Q: How can a nanobody grip a mostly helical surface where greasy side chains lie among serines, glycines and lysines? It has to cover the hydrocarbon without stranding polar groups away from water. The target is a clostridial anti-sigma F factor antagonist, possibly just one domain of it.

Target sequence: MYLKFDKSLDSLIVHLIGELDHHSAEEVRVKIDDRIERDNITKVILDFSKVTFMDSSGIGAVVGRYKKVSAKGGKICVADVNSSVNRVFELSGLFKIIKKFDNVDEAVRCI

Starting nanobody: EVQLVESGGGVVQPGGSLRLSCVASRITLRDKFVAWYRQTPGNQRDWLATIFDGDLTIYADSVKGRFTVSRDNAKNTVYLQMNSLRPEDTALYYCRDLFHGYWGQGTLVTVSS

Here is the predicted structure of the unmutated complex.
């Protein structure tokens, strides 16, 4: 798993590249939390366009970021999820609390 | 292939309470993400609540404040405590492991006067 950060307006864009699983979830948590704290971020966009696989640890990392950002009164969303990731978000009920966008550009405009 | 077994359904009056159980006999639920759903005839299953790793829980708006999901690792069981039950809560209730499970038979809850 590799993370790339971009900033657009007041939103942090997190590009996730690879597999979001038990091997990568802790690194994802630590790096995102550090960047949120450093820049006092309240809007987070998780770019899933390069995420090929996600397991229960990956879900935990996403939900944890939701709780952290929501506690600050902020928002988190996901963009460009594939069909397998989409199914997990649907079954878990996460789309009831985390909004999905087709792509990052839409997410930046509408978050 | 993992299947969880639902139990604890029954007939209850409006305003009453029931506790449903979700039990596994051959796997440990400790690190599993478990969700509860319900279904009425002719409709798709509606998601109700999910318990994630640890104490992290989320709820559908229709049940928030009335239903509580909990886990007892010693009994390898996930519970759905349902309070302030209404006639519209009448349904077949299911639990499922999010990654490795199939749908079970469910447990019927009937709320009627």
């Amino acid at each position: 798993m590799y993370l790339k950060f971009d900033k657009s307006l007041d939103s942090l864009i997190v590009h996730l590249i690879g597999e979001l699983d038990h091997h990568s979830a802790e690194e994802v948590r630590v790096k995102i939390d550090d960047r949120i704290e450093r820049d006092n971020i309240t809007k987070v966009i998780l770019d899933f366009s390069k995420v090929t696989f996600m397991d229960s640890s990956g879900i935990g990392a996403v939900v944890g970021r939701y709780k952290k950002v929501s506690a600050k009164g902020g928002k988190i969303c996901v963009a460009d999820v594939n069909s397998s990731v989409n199914r997990v978000f649907e079954l878990s009920g996460l789309f009831k609390i985390i909004k999905k966008f087709d792509n990052v550009d839409e997410a930046v405009r509408c978050i | 292939e993992v299947q969880l077994v639902e139990s604890g359904g029954g007939v209850v009056q409006p305003g009453g309470s029931l506790r449903l159980s979700c039990v596994a006999s051959r796997i440990t639920l400790r690190d599993k993400f478990v969700a509860w759903y319900r279904q009425t005839p002719g409709n798709q299953r509606d998601w109700l609540a999910t318990i994630f790793d640890g104490d992290l829980t989320i709820y559908a708006d229709s049940v928030k404040g009335r239903f509580t999901v909990s886990r007892d690792n010693a009994k390898n069981t996930v519970y759905l405590q349902m309070n302030s039950l209404r006639p519209e809560d009448t349904a077949l209730y299911y639990c499922r492991d999010l990654f490795h499970g199939y749908w079970g038979q469910g447990t019927l809850v009937t709320v009627s006067s």

A: The structures and binding effects here are all predictions, with no binder made or tested. Numbering runs sequentially along each chain, without an antibody scheme.

In the starting model, the nanobody's F33, F52, L56 and I58 cover a patch that includes target I59, V63, L94 and I97. Its L98 and F99 lie around target L91 and I59, while Y37, W47 and T50 hydrogen-bond to the target backbone at L91 and S92.

Q: What does L98F do in the nanobody's CDR3?

A: It is expected to enhance affinity. The ring touches target L91 and S92 just as leucine does, perhaps covering them more fully. Elsewhere, binder D53 gains a salt bridge and a backbone hydrogen bond with target K67, while W47 loses its hydrogen bond. This becomes the best design so far.

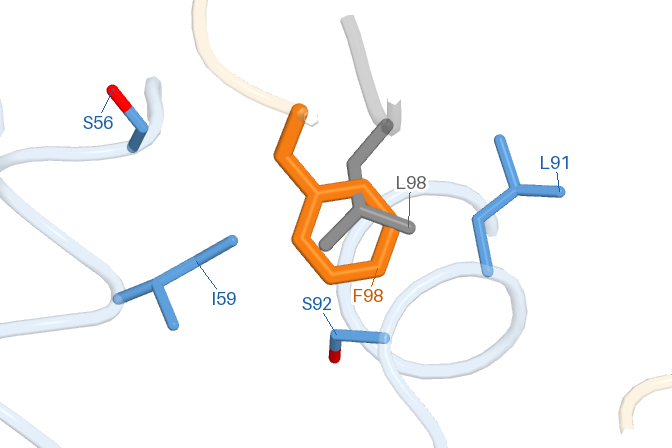
L98F beside target S56, I59, L91 and S92, with the old side chain gray, the new one orange and target residues blue. Only one of the repeated predictions is pictured each time, with dashes for its possible hydrogen bonds; only those that persist from model to model count as bonds in the text.

Q: And F52M, in CDR2?

A: Expected affinity is sharply reduced. The phenylalanine rests on target I59, V63 and L94, whereas the methionine mutant has no reliable modelled placement. A flexible chain may be a poor substitute for a rigid ring, even when both are hydrophobic. F52 stays.

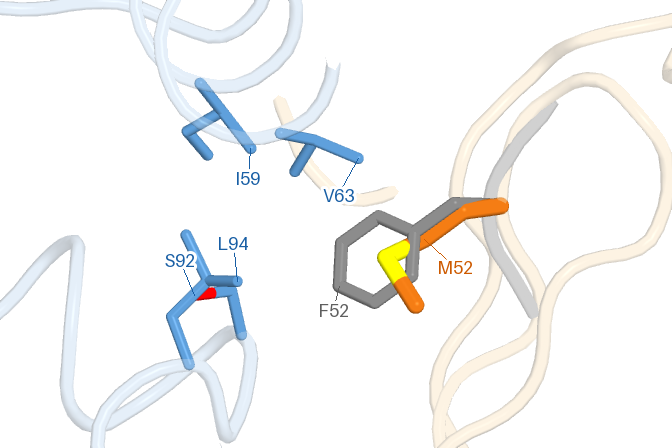
F52M laid onto the earlier pose, with target I59, V63, S92 and L94.

Q: How does F98E fare?

A: It is expected to reduce affinity greatly. Again the binder cannot be placed with confidence. Substituting a carboxylate for the ring against target L91 and S92 plausibly means dehydrating a charge with little in return, so F98 remains.

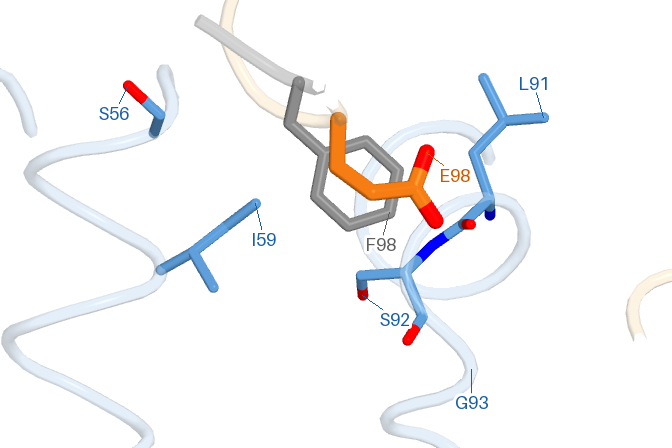
F98E laid onto the earlier pose, with target S56, I59, L91, S92 and G93.

Q: What about F33I, in CDR1?

A: Reduced affinity is expected. Phenylalanine reaches target I59 and G60, but isoleucine reaches only I59. Binder D53 and L56 also lose their hold on target K67. A branched side chain may fit less well than a flat ring against this helix.

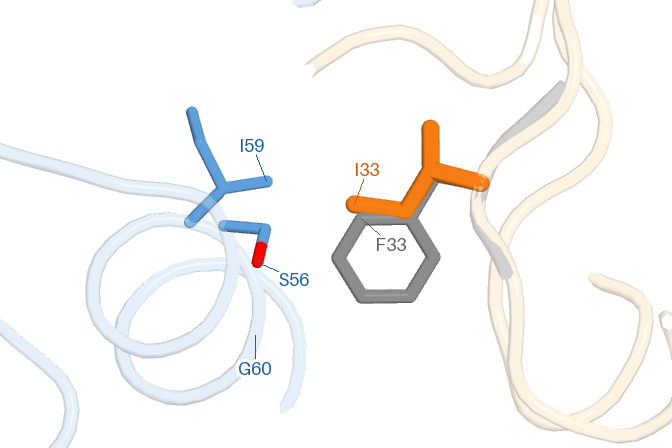
F33I with target S56, I59 and G60.

Q: And F33V at the same position?

A: This too is expected to reduce affinity. The shorter valine only grazes target I59, and D53 again loses its bonds to target K67, consistent with a need for a ring's reach. Neither change at 33 is kept.

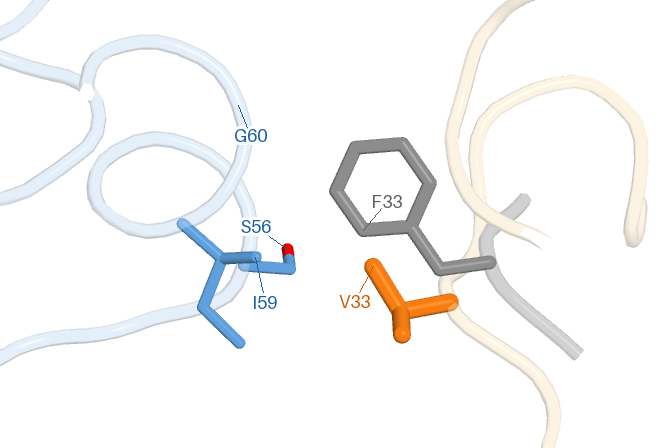
F33V with target S56, I59 and G60.

Q: What happens with G54E, in CDR2?

A: The change is expected to enhance affinity, and it is carried forward. The contacts don't explain why: glycine brushes target K67, glutamate has no stable partner, and D53's backbone hydrogen bond and L56's packing with that lysine disappear. Longer-range attraction between the acid and the lysine is one possibility.

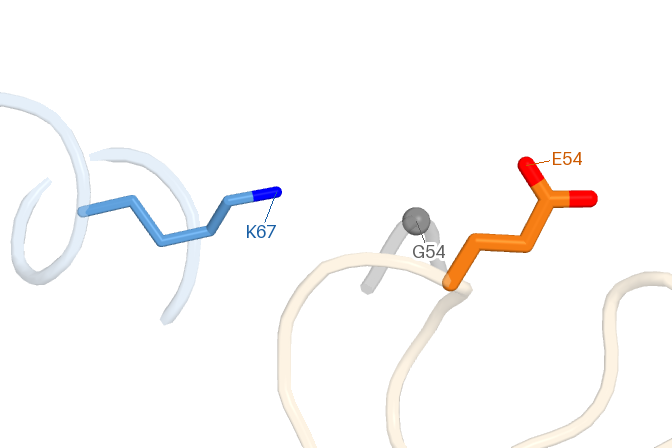
G54E with target K67.

Q: What does combining F33H with L56F do?

A: Together they are expected to enhance affinity, giving a new best design so far. Histidine keeps the contact with target I59, adds packing on target S56 and hydrogen-bonds to its backbone. At binder position 56, leucine touches only target Y66, while phenylalanine spans V63, Y66, K67 and I97. Binder E54 now forms a salt bridge with K67, and F99 reaches target M54. Both rings look well suited, but neither can take the credit alone.

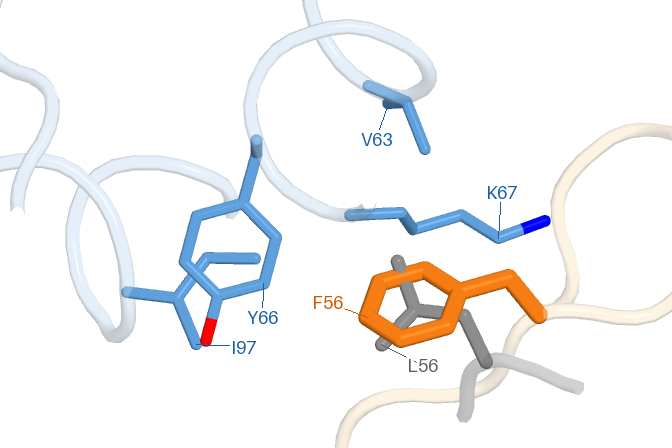
L56F with target V63, Y66, K67 and I97.

Q: What if F98L restores the original leucine?

A: Affinity is expected to stay about the same. Either residue lies against target L91 and S92. Binder H33 and W47 each gain a hydrogen bond, while F99 loses target M54. The ring's advantage seems to depend on its surroundings, and F98 is retained.

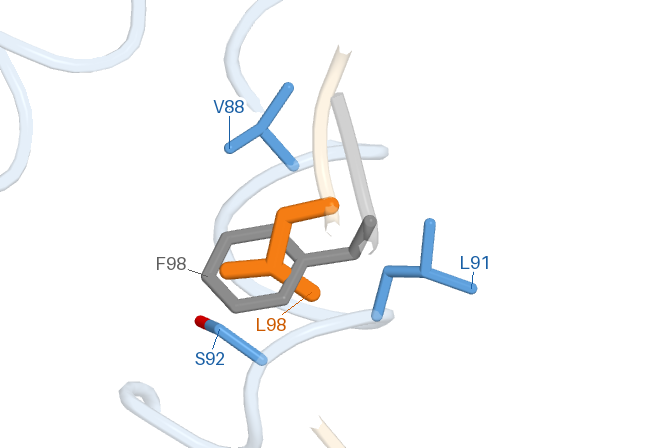
F98L with target V88, L91 and S92.

Q: How about F99D, next door in CDR3?

A: Enhanced affinity is expected, and D99 joins the best design so far. Phenylalanine touches target M54, D55, S56, I59 and V88; aspartate trades all that for a hydrogen bond to S56. Meanwhile, binder F98 extends onto target I59. A small polar group may suit the serine while leaving the neighboring ring room to settle.

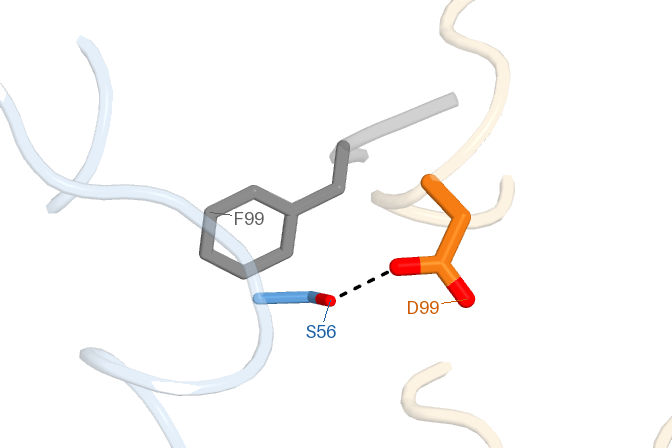
F99D with target S56, the old binder laid onto the new pose.

Q: And F56L together with F98L?

A: The pair is expected to reduce affinity, so both rings stay. Binder L56 keeps only target Y66, giving up V63, K67 and I97. L98 keeps S92 but loses I59 and L91, and binder Y37 stops packing on L91. Lost hydrophobic coverage is the likely cost. The earlier neutral F98L hints that position 56 matters more, but that comparison lacks D99.

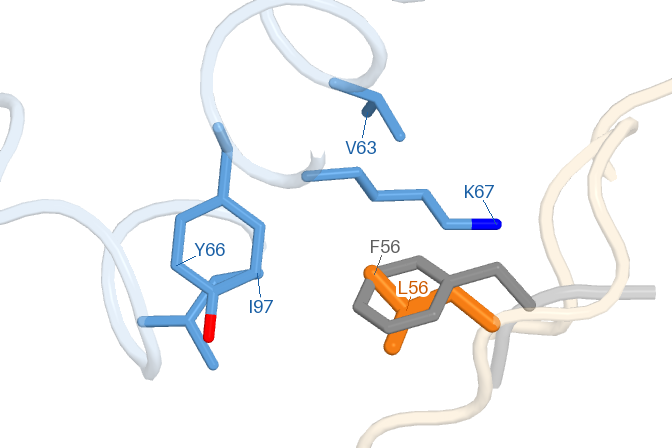
F56L with target V63, Y66, K67 and I97.

Q: What does I58W do in CDR2?

A: It is expected to reduce affinity severely, and is dropped. Tryptophan preserves isoleucine's contacts with target G93 and I97, adds L94, and hydrogen-bonds to the backbone of S92 and G93. Yet binder H33 loses both its packing and its hydrogen bond at target S56. The bulky ring may shift the nanobody, so local gains come at a price elsewhere.

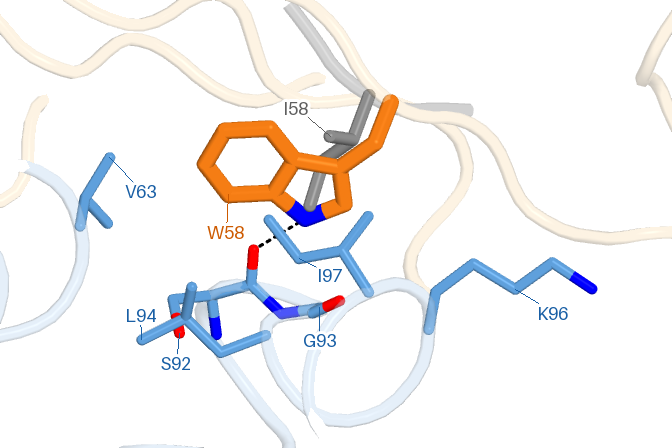
I58W with target V63, S92, G93, L94, K96 and I97.

Q: What about R96I, in the nanobody's CDR3?

A: A large reduction in affinity is expected. Arginine only skims target L91, and isoleucine makes no lasting contact. Binder W47 loses packing on target S92, while F52 and D99 gain contacts. These shifts hardly explain the size of the effect; arginine may help support the loop. It stays.

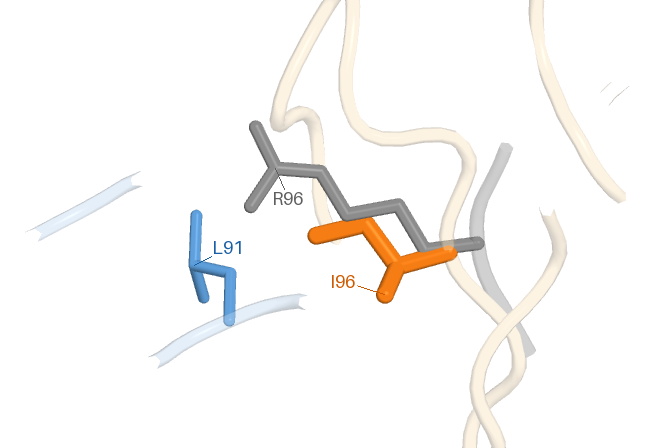
R96I with target L91.

Q: How do F52P and Y59L fare together in CDR2?

A: They are expected to reduce affinity greatly, and neither is kept. Proline retains target V63 but abandons I59 and L94, and binder D99 ends up near the like-charged target D55. At binder position 59, tyrosine and leucine both just brush target K96. Losing the ring at 52 is the likelier cause, though the pair cannot separate the effects.

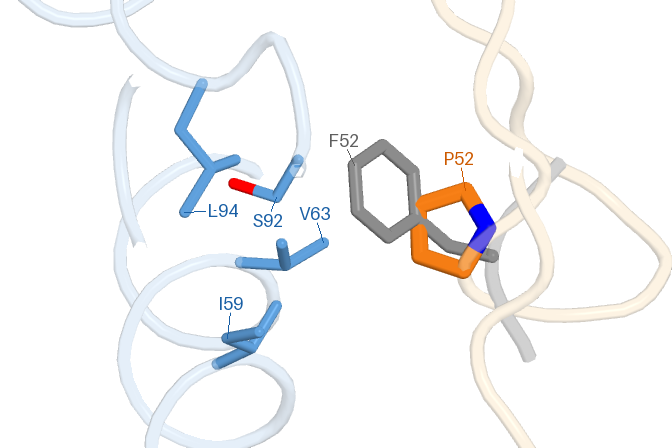
F52P with target I59, V63, S92 and L94.

Q: And R96G?

A: Glycine here is expected to reduce affinity. The faint contact with target L91 goes, and binder D99 gains a hydrogen bond to the backbone of target S56. Again the contacts offer little explanation. Both replacements fit an indirect role for arginine's charge or shape, and R96 is retained.

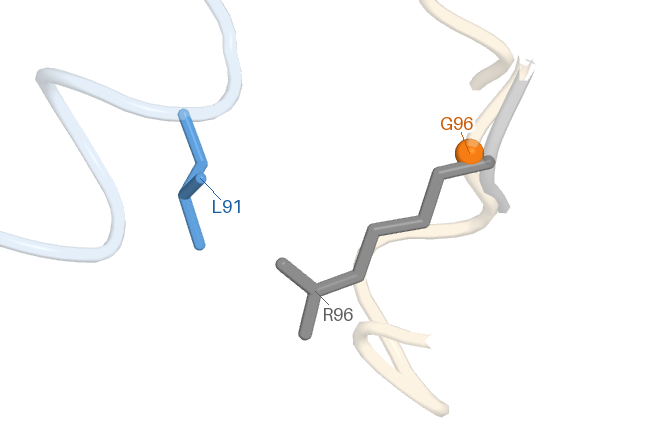
R96G with target L91.

Q: What does F52S do?

A: Expected affinity is steeply reduced. Serine leaves target I59 and L94 and scarcely reaches V63. The binder also loses E54's salt bridge, F56's contact with target I97 and Y37's packing on target L91. F52 stays, apparently an anchor for the surrounding interface.

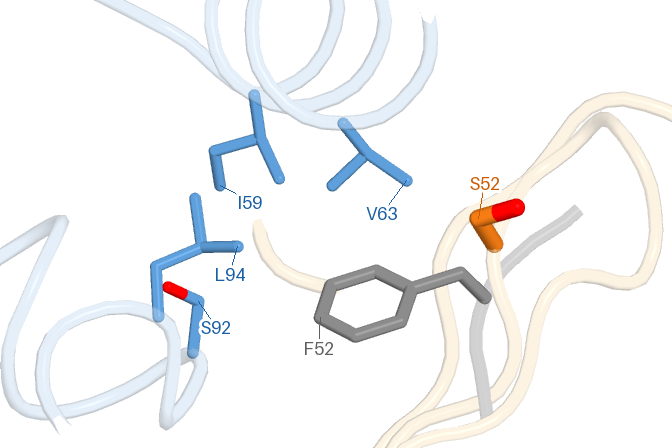
F52S with target I59, V63, S92 and L94.

Q: What about I58V?

A: Affinity is expected to be essentially unchanged. Valine keeps target I97 and exchanges G93 for K96, while binder F52 picks up target S92. This position seems to accept slight trimming far more readily than tryptophan's bulk. With no clear gain, I58 remains.

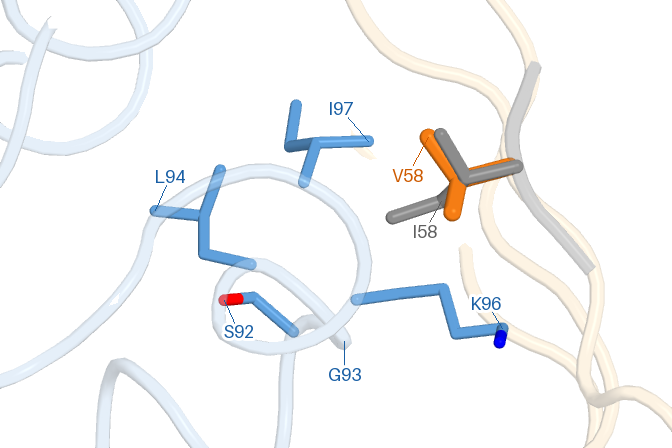
I58V with target S92, G93, L94, K96 and I97.

Q: And F98I?

A: It is expected to reduce affinity, so it is not adopted. Isoleucine still touches target I59 and S92 but misses L91, and added contacts from binder F52 and D99 do not compensate. The ring probably bridges the two hydrophobic target side chains better.

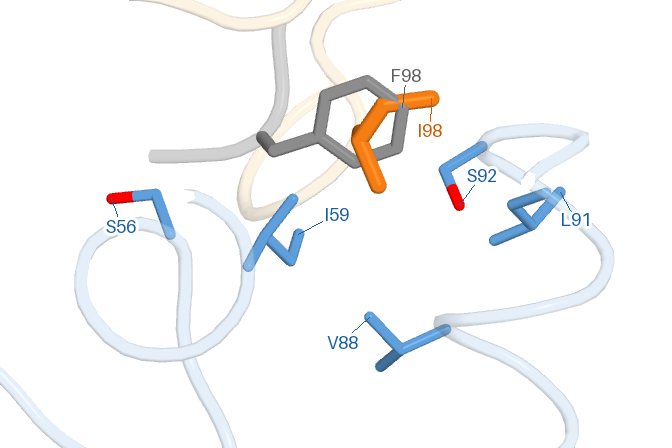
F98I with target S56, I59, V88, L91 and S92.

Q: Which design is best overall?

A: The one carrying F33H, G54E, L56F, F98 in place of L98, and F99D. Its affinity is expected to be greatly enhanced over the start, and its interface is modelled with confidence.

Final nanobody: EVQLVESGGGVVQPGGSLRLSCVASRITLRDKHVAWYRQTPGNQRDWLATIFDEDFTIYADSVKGRFTVSRDNAKNTVYLQMNSLRPEDTALYYCRDFDHGYWGQGTLVTVSS

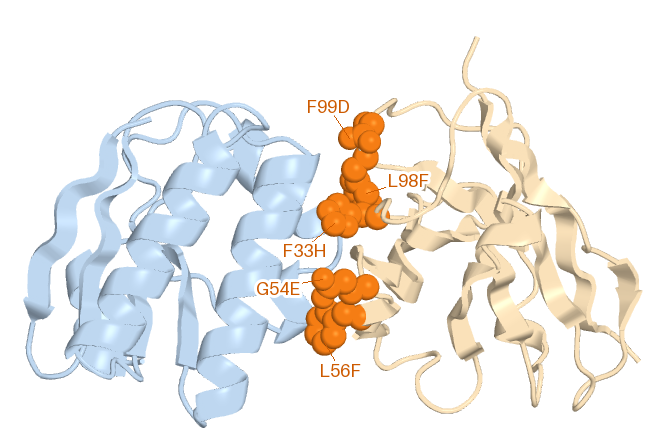
The whole final complex, with the target pale blue, the binder pale orange and side chains that differ from the start as orange spheres.

Q: What does this target want from a binder?

A: The predictions favor aromatic rings over its hydrophobic patch: binder F52 on target I59, V63 and L94, F56 on V63, Y66, K67 and I97, and F98 on I59, L91 and S92. The case is strongest at 52, while leucine can match the ring at 98 in one setting. Position 58 suits a modest branched residue, isoleucine or valine.

Around that core, they favor polar partners: binder H33 and D99 at target S56, and E54 near target K67. In the final model, binder D61 also pairs with target K96, Y37 and T50 hydrogen-bond to the target backbone, and W47 covers target S92, G93 and K96, though none of these four binder positions is varied.

They argue against giving up the ring at binder position 52, placing glutamate or isoleucine at 98, crowding 58 with tryptophan, using branched aliphatic residues at 33, or replacing R96, despite how little it touches the target.